Client: What surface does this nanobody cover on its target, a TetR family transcriptional regulator from the Terrabacteria group?

The target is MNEPPQANRPMRADAQRNYASLLKTARVAVTERGADIVLEDIARSAGVAIGTLYRHFPTRQDLLEAVFLDETNELRACAGEFASAPVPLDALISWLRLQMDFAARGRSMGAAIMAAKHVPGTRIYDANKAMHEAGEVLLLRAQAAEQIRTDVHILDVIRLVYGIALVNEHASDPDGANRMLDLVIAGIRTKPSRD

The starting nanobody is EVQLVESGGGLVQPGGSLTLSCAASGFISIFAYMAWYRQAPGKKRELVAGIRGGGGTNYMDSVKGRFTISRDNAKNSVYLQMNSLRAEDTAVYYCATSRIYGSNGEPVPPALWGQGTLVTVSS

Folding the sequences together gives this model.
């Protein structure tokens, strides 16, 4: 059914619009419910029949995986956009702030998503790696501009940022994560010449 | 195509309150930076407040403690609660969205703007 083309328009185009609508609606639902999203509510909010939802996403886990992949693709695309910033360090910092927001969402999507990030060959692992490689371009640009020390590696910075997000997830100080990021940046910047 | 539509402006007495709303006609990523700007007659447009989807906020100094920005990702909406209004708050208020916030709190010029809503603070 979904493989055969419809009439004079490609079935793929209609299916892509439904897929995109379901996915955007699911991204909103994850904000409210984490891994406990309700598929019937998502289909209803997206204006898509529940049967069509199951055709795209047979299980809740399939939909959660699709949300994670869509968000990693967005963050990868943001690295490309941020490469146009006039100051390379500002591009890197802006992207790292998005990484902090993303870290909290990944944990809220559940243990299966978190585990898959570390298993080579999974779609989640591959997408996460590609997103980090795109962020590395921002780091390399900041290093070439002599704003960041050349002995800094992207994975170490990302792990520090994820740690900041973790320890501040339920903190009573809403500005703490940003202050901790400022400390990380201060520690990896090149020092200005005194003499 | 996404459009931003502001509402809630009007005439209010000094010391009064207003809530501005900005609704997006389509999807806005939680990774987007959303902001309120204002422009008084003969003045440059200035950033009033901004918010990321993860909840981090910033405010211009003259509105801290009086204005509160908030965001409802489910409704694709951002709000500005304005309390203790003063005559100098009179301006057209614009909703905007951007990707880059910058390390010093300065946003990259927004990619998308609303049409604006007028707030007049007068006796």

Consultant: A largely helical face, where charged side chains lie among hydrophobic ones. Every structure and binding effect here is computed rather than measured. Numbering runs sequentially along each chain, with no antibody scheme.

Client: Tell me if the nanobody substitutions Phe27Leu/Ile100Glu compromise binding.

Consultant: Yes, predicted binding is severely compromised. In the parent, our best design so far, Phe27 rests against target Lys24 and Arg27, and Ile100 against target Phe82. The mutant cannot be placed reliably, so blaming either the lost ring or the new charge would be conjecture.

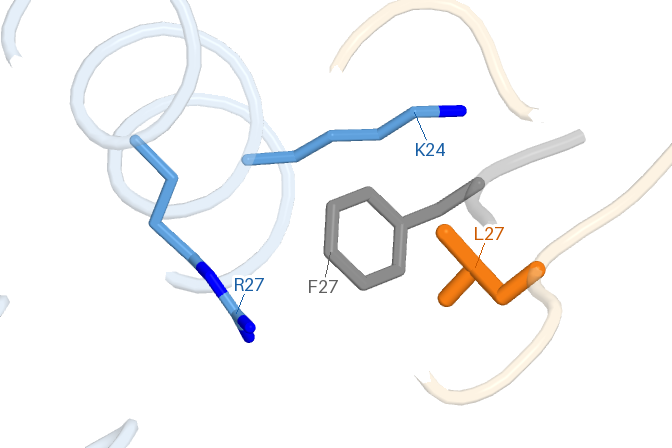
Phe27Leu, with the old side chain gray, the new one orange, and target Lys24 and Arg27 blue. Only one of the repeated predictions is pictured each time, with dashes for its possible hydrogen bonds; only those that persist from model to model count as bonds in the text.

Client: Classify the effect of Ile30Tyr on binding as increased, decreased, or unchanged.

Consultant: Increased, by prediction, and this mutant becomes the parent. Both side chains lie against target Arg105; a flat ring may suit arginine's planar charged group better.

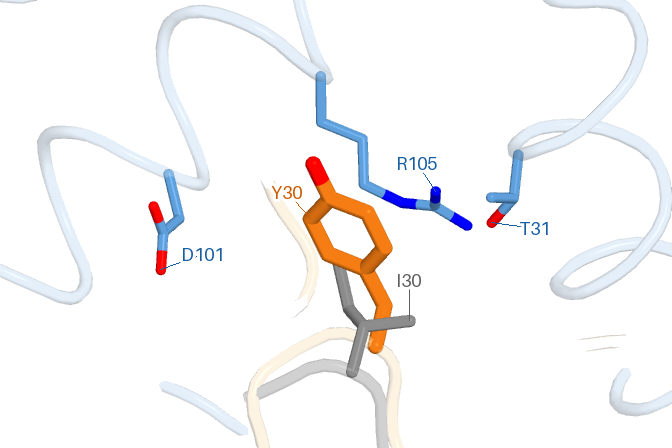
Ile30Tyr with target Thr31, Asp101 and Arg105.

Client: I'd welcome your opinion on whether Ser29Thr/Ser103Thr pushes affinity up or down.

Consultant: Down, as modelled. Thr29 keeps serine's hydrogen bonds to target Arg27 and Glu74, and Thr103 adds one to target Asp90, so the contacts don't explain the decline.

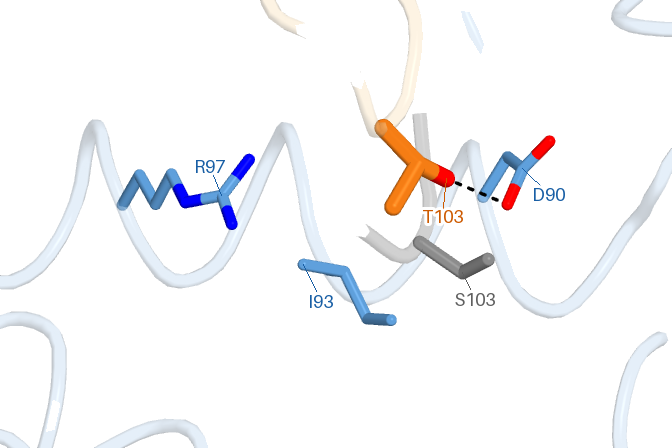
Ser103Thr with target Asp90, Ile93 and Arg97.

Client: Tell me if Gly56Tyr/Arg99Lys compromises binding.

Consultant: It doesn't; it is predicted to strengthen it, and both substitutions carry forward. Tyr56 reaches target Met100, Asp101 and Ala177, where glycine has no lasting contact. Lys99 trades a salt bridge with target Glu81 for packing against Cys78. Binder Arg52 and Gly54 also gain hydrogen bonds. The newly covered surface plausibly helps, though neither substitution is isolated.

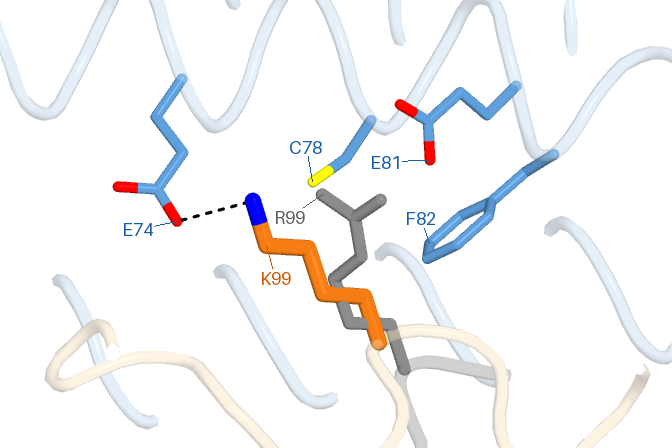
Arg99Lys with target Glu74, Cys78, Glu81 and Phe82.

Client: Is binding increased, decreased, or unchanged by Phe31Leu?

Consultant: Greatly decreased, in the prediction. Phe31 contacts target Glu71, Leu75, Asp101 and Phe102, whereas leucine reaches only Glu74 and Leu75. The hydrogen bonds just gained by binder Arg52 and Gly54 disappear too. Hydrophobicity alone seems insufficient here.

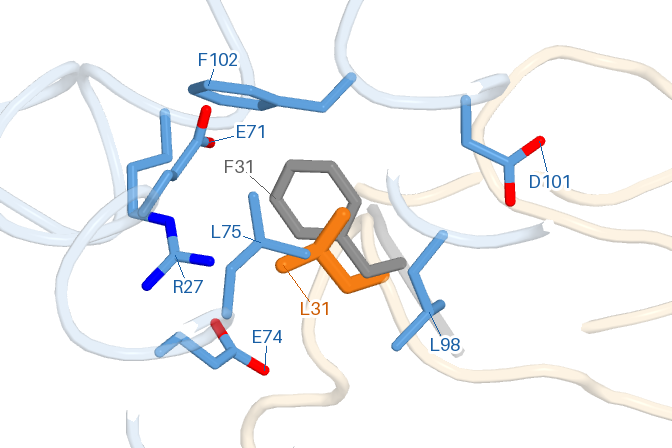
Phe31Leu with target Glu71, Glu74, Leu75, Asp101 and Phe102.

Client: Does Thr57Met/Ser103Lys push affinity up or down?

Consultant: Neither direction, the predictions suggest, so the parent stays. Position 57 bonds to target Asn178 through its backbone, which methionine preserves. Lys103 loses serine's hydrogen bond to target Asp90, apparently a dispensable one.

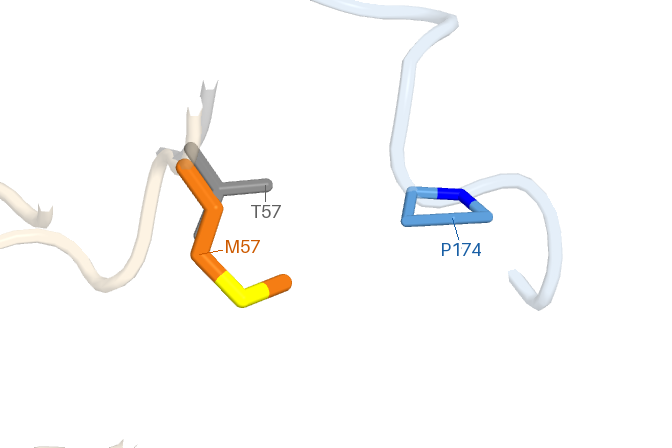
Thr57Met with target Pro174.

Client: Tell me if Ala32Asn/Ile100Ala weakens binding.

Consultant: No, predicted binding is far stronger, making this the parent. Asn32 only grazes target Glu74, and Ala100 keeps isoleucine's contact with target Phe82. Binder Lys99 now reaches Phe82 too, and binder Tyr30 bonds to target Asp101's backbone, although hydrogen bonds to target Ser94 and Asp90 vanish. The loops may settle better, but the contacts don't fully explain so large a gain.

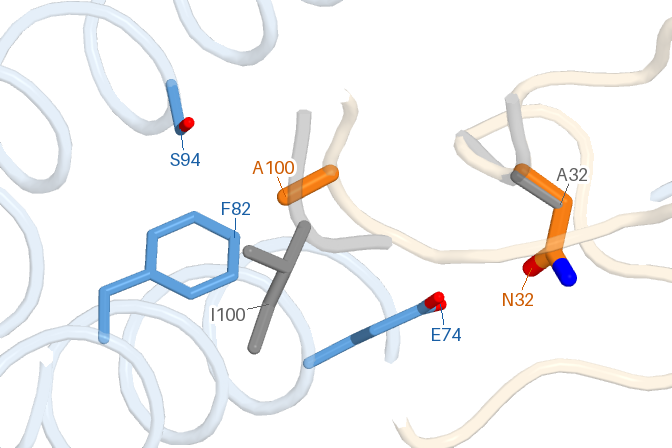
Ala32Asn/Ile100Ala with target Glu74, Phe82 and Ser94.

Client: How would you classify the effect of Gly53Pro/Tyr56Gly?

Consultant: Decreased binding, as computed. Pro53 makes fuller contact with target Asp101, but Gly56 gives up the ring's packing against target Met100, Asp101 and Ala177. Binder Tyr30 also loses its hold on Asp101. The lost contacts probably outweigh anything proline adds.

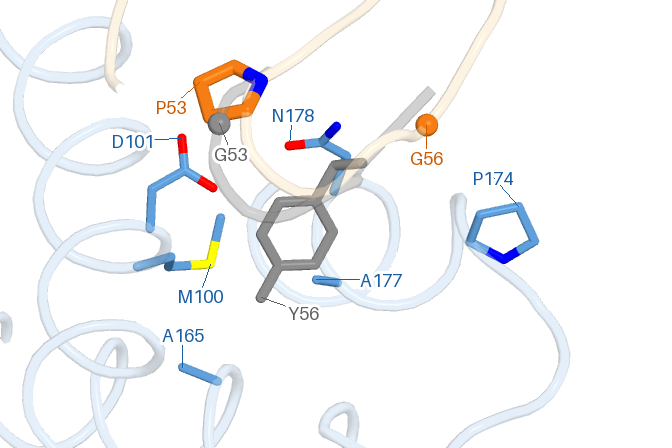
Gly53Pro/Tyr56Gly with target Met100, Asp101 and Ala177.

Client: Which way does Phe31Ser move affinity?

Consultant: Far down, by prediction. Replacing the ring's broad contact, serine merely brushes target Glu74, Cys78 and Leu98. The nanobody shifts, and its Lys99 loses a salt bridge to target Glu74. This suggests that Phe31 positions the other loops as well.

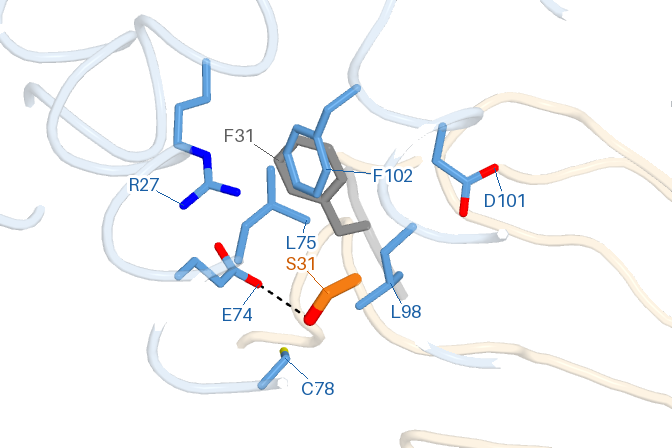
Phe31Ser with target Glu74, Leu75, Cys78, Leu98 and Phe102.

Client: Tell me if Phe27Gly/Tyr30Arg compromises binding.

Consultant: Yes, a large loss is predicted. Gly27 abandons target Lys24 and Arg27. Arg30 gains a salt bridge with target Glu71, but loses tyrosine's hydrogen bond and brings positive charge near target Arg27 and Arg105. Lost packing and repulsion could both contribute.

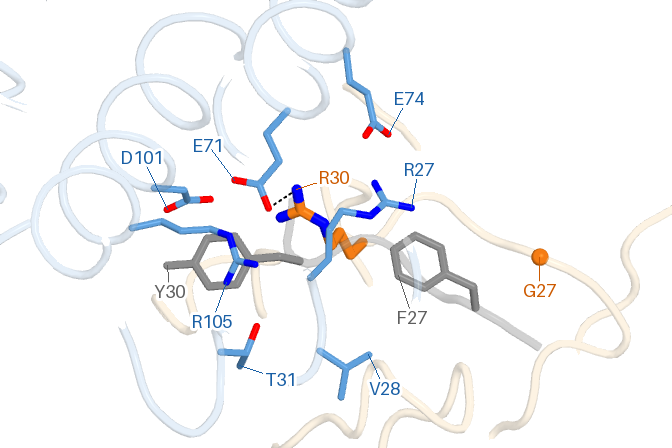
Phe27Gly/Tyr30Arg with target Arg27, Glu71, Asp101 and Arg105.

Client: Classify binding after Tyr101Glu as increased, decreased, or unchanged.

Consultant: Essentially unchanged in the prediction, so tyrosine stays. Glutamate still lies against target Arg97. Tyrosine's hydrogen bonds to that residue go, but backbone bonds from binder Glu101 to target Ser94 and binder Gly102 to Arg97 may compensate.

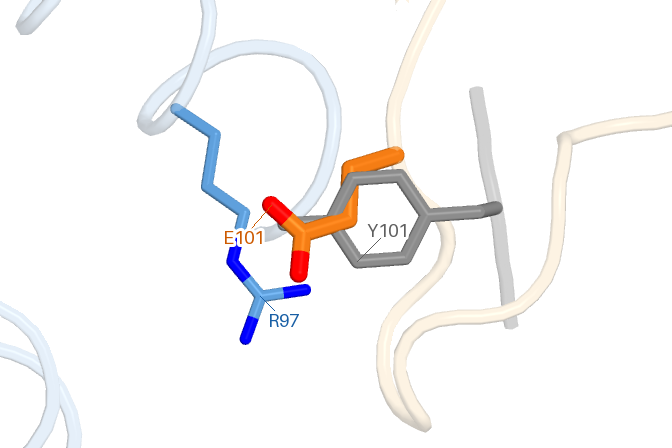
Tyr101Glu with target Arg97.

Client: I'd welcome your opinion on whether Phe31Glu/Tyr101Arg raises or lowers affinity.

Consultant: It lowers predicted affinity sharply, and no dependable bound arrangement emerges. Judging from the parent, Glu31 would put charge near target Leu75 and several acidic residues, while Arg101 would face target Arg97. Either could be unfavorable.

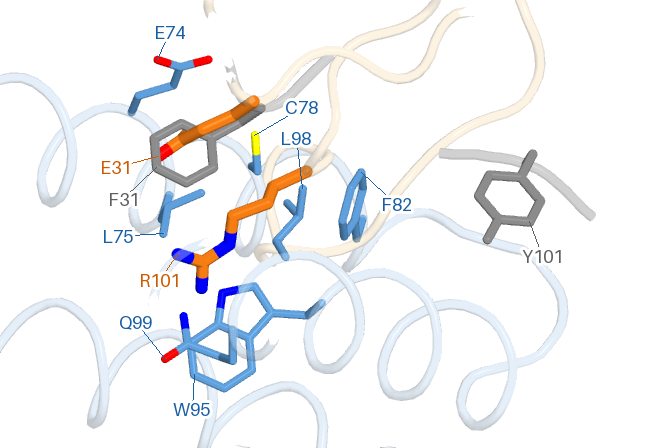
Phe31Glu/Tyr101Arg laid onto the parent's pose, with target Glu74, Leu75, Cys78, Phe82 and Leu98.

Client: Does Phe27His/Ser29Ile compromise binding?

Consultant: Yes, heavily, as modelled. His27 keeps target Lys24 but loses Arg27. Ile29 has no hydroxyl for serine's hydrogen bonds to target Arg27 and Glu74. Together they probably loosen this edge of the interface.

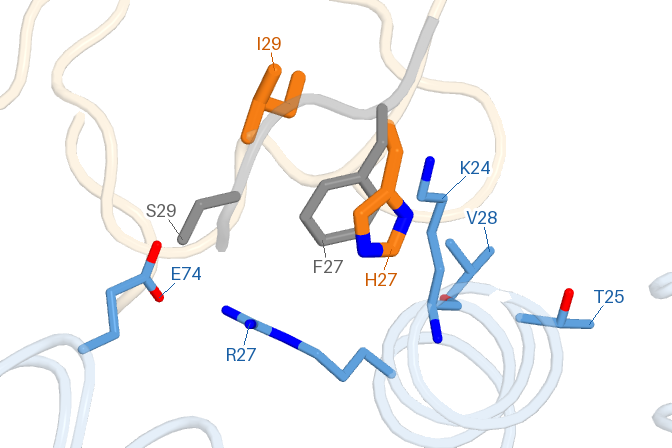
Phe27His/Ser29Ile with target Lys24, Arg27 and Glu74.

Client: Is binding increased, decreased, or unchanged with Phe27Glu/Phe31Arg?

Consultant: Greatly decreased, by prediction. Two rings that lie against the target become charged side chains. Losing that packing is a likely cause, but the mutant's placement is too uncertain to describe new contacts.

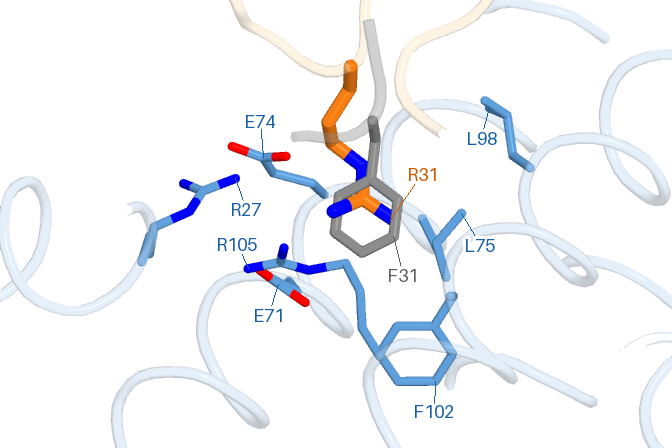
Phe31Arg with target Glu71, Glu74, Leu75 and Phe102.

Client: Does Ser29Phe/Arg52Gly send affinity up or down?

Consultant: Computed affinity goes far down. Phe29 swaps serine's hydrogen bonds for packing against target Glu74 and Leu75, while Gly52 forfeits the salt bridge to target Asp101 and contact with Arg97. The added packing apparently cannot replace those interactions.

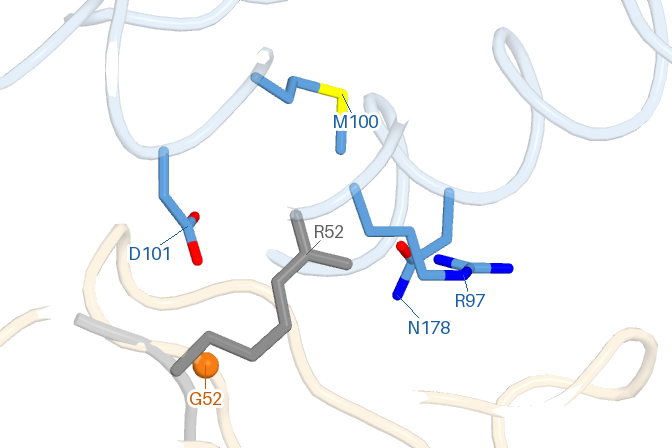
Arg52Gly with target Arg97, Met100 and Asp101.

Client: Tell me if Phe27Tyr/Phe31Tyr compromises binding.

Consultant: No, predicted binding is intact, though no better, so the parent stands. Tyr27 keeps target Lys24 and hydrogen-bonds to Arg27. Tyr31 retains the ring's contacts, adding target Leu98 and a hydrogen bond to Glu71. Both sites seem to have room for a hydroxyl.

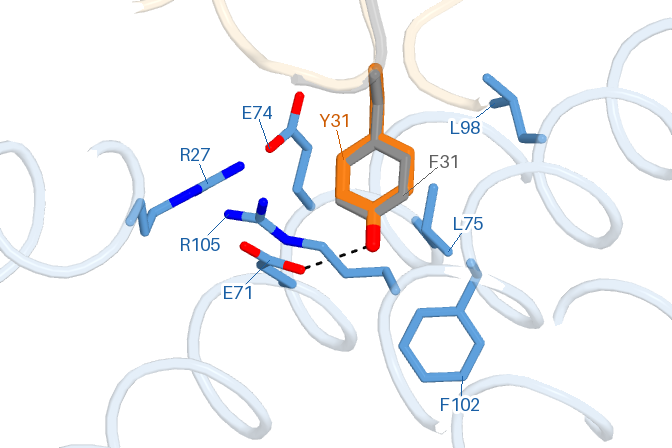
Phe31Tyr with target Glu71, Leu75, Leu98 and Phe102.

Client: Classify the effect of Gly54Tyr/Tyr56Ser on binding.

Consultant: Strongly decreased, in the prediction. Tyr54 lies against target Asp101 and Ala104 but loses glycine's backbone hydrogen bond to Asp101. Ser56 leaves the target's Met100 patch and only skims Pro174 and Asn178. A ring at 54 seemingly cannot stand in for one at 56.

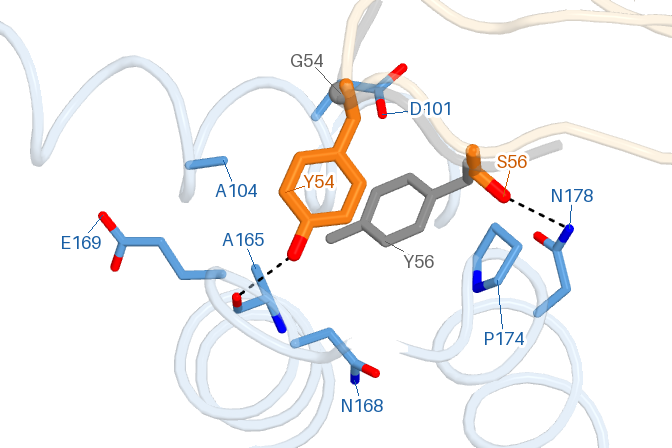
Gly54Tyr/Tyr56Ser with target Asp101, Ala104, Pro174 and Asn178.

Client: Which mutant ranks highest overall?

Consultant: The one carrying Ile30Tyr/Ala32Asn/Gly56Tyr/Arg99Lys/Ile100Ala, with far better predicted binding than the start and a confidently modelled interface.

Its sequence is EVQLVESGGGLVQPGGSLTLSCAASGFISYFNYMAWYRQAPGKKRELVAGIRGGGYTNYMDSVKGRFTISRDNAKNSVYLQMNSLRAEDTAVYYCATSKAYGSNGEPVPPALWGQGTLVTVSS

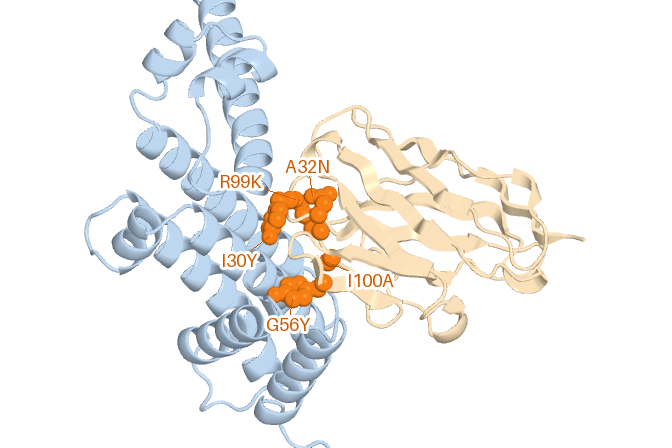
The final complex, with the target pale blue, the binder pale orange and side chains that differ from the start as orange spheres.

Client: What does this target want from a binder?

Consultant: Most clearly, the predictions favor an aromatic ring at binder position 31, against target Leu75 and Phe102, and tyrosine over isoleucine at 30, beside target Arg105.

Paired substitutions give less certain support for phenylalanine or tyrosine at 27, a hydrogen-bonding serine at 29, and binder Arg52, Gly54 and Tyr56 around target Asp101. Binder Lys99 and Ala100 cover target Phe82, though each is favored only as part of a pair, with Tyr56 and Asn32 respectively. Positions 57, 101 and 103 tolerate some change.

The predictions argue against small, aliphatic or charged residues at 31, and against combinations that remove the rings at 27 or 56, enlarge Ser29, or put positive charge at 30.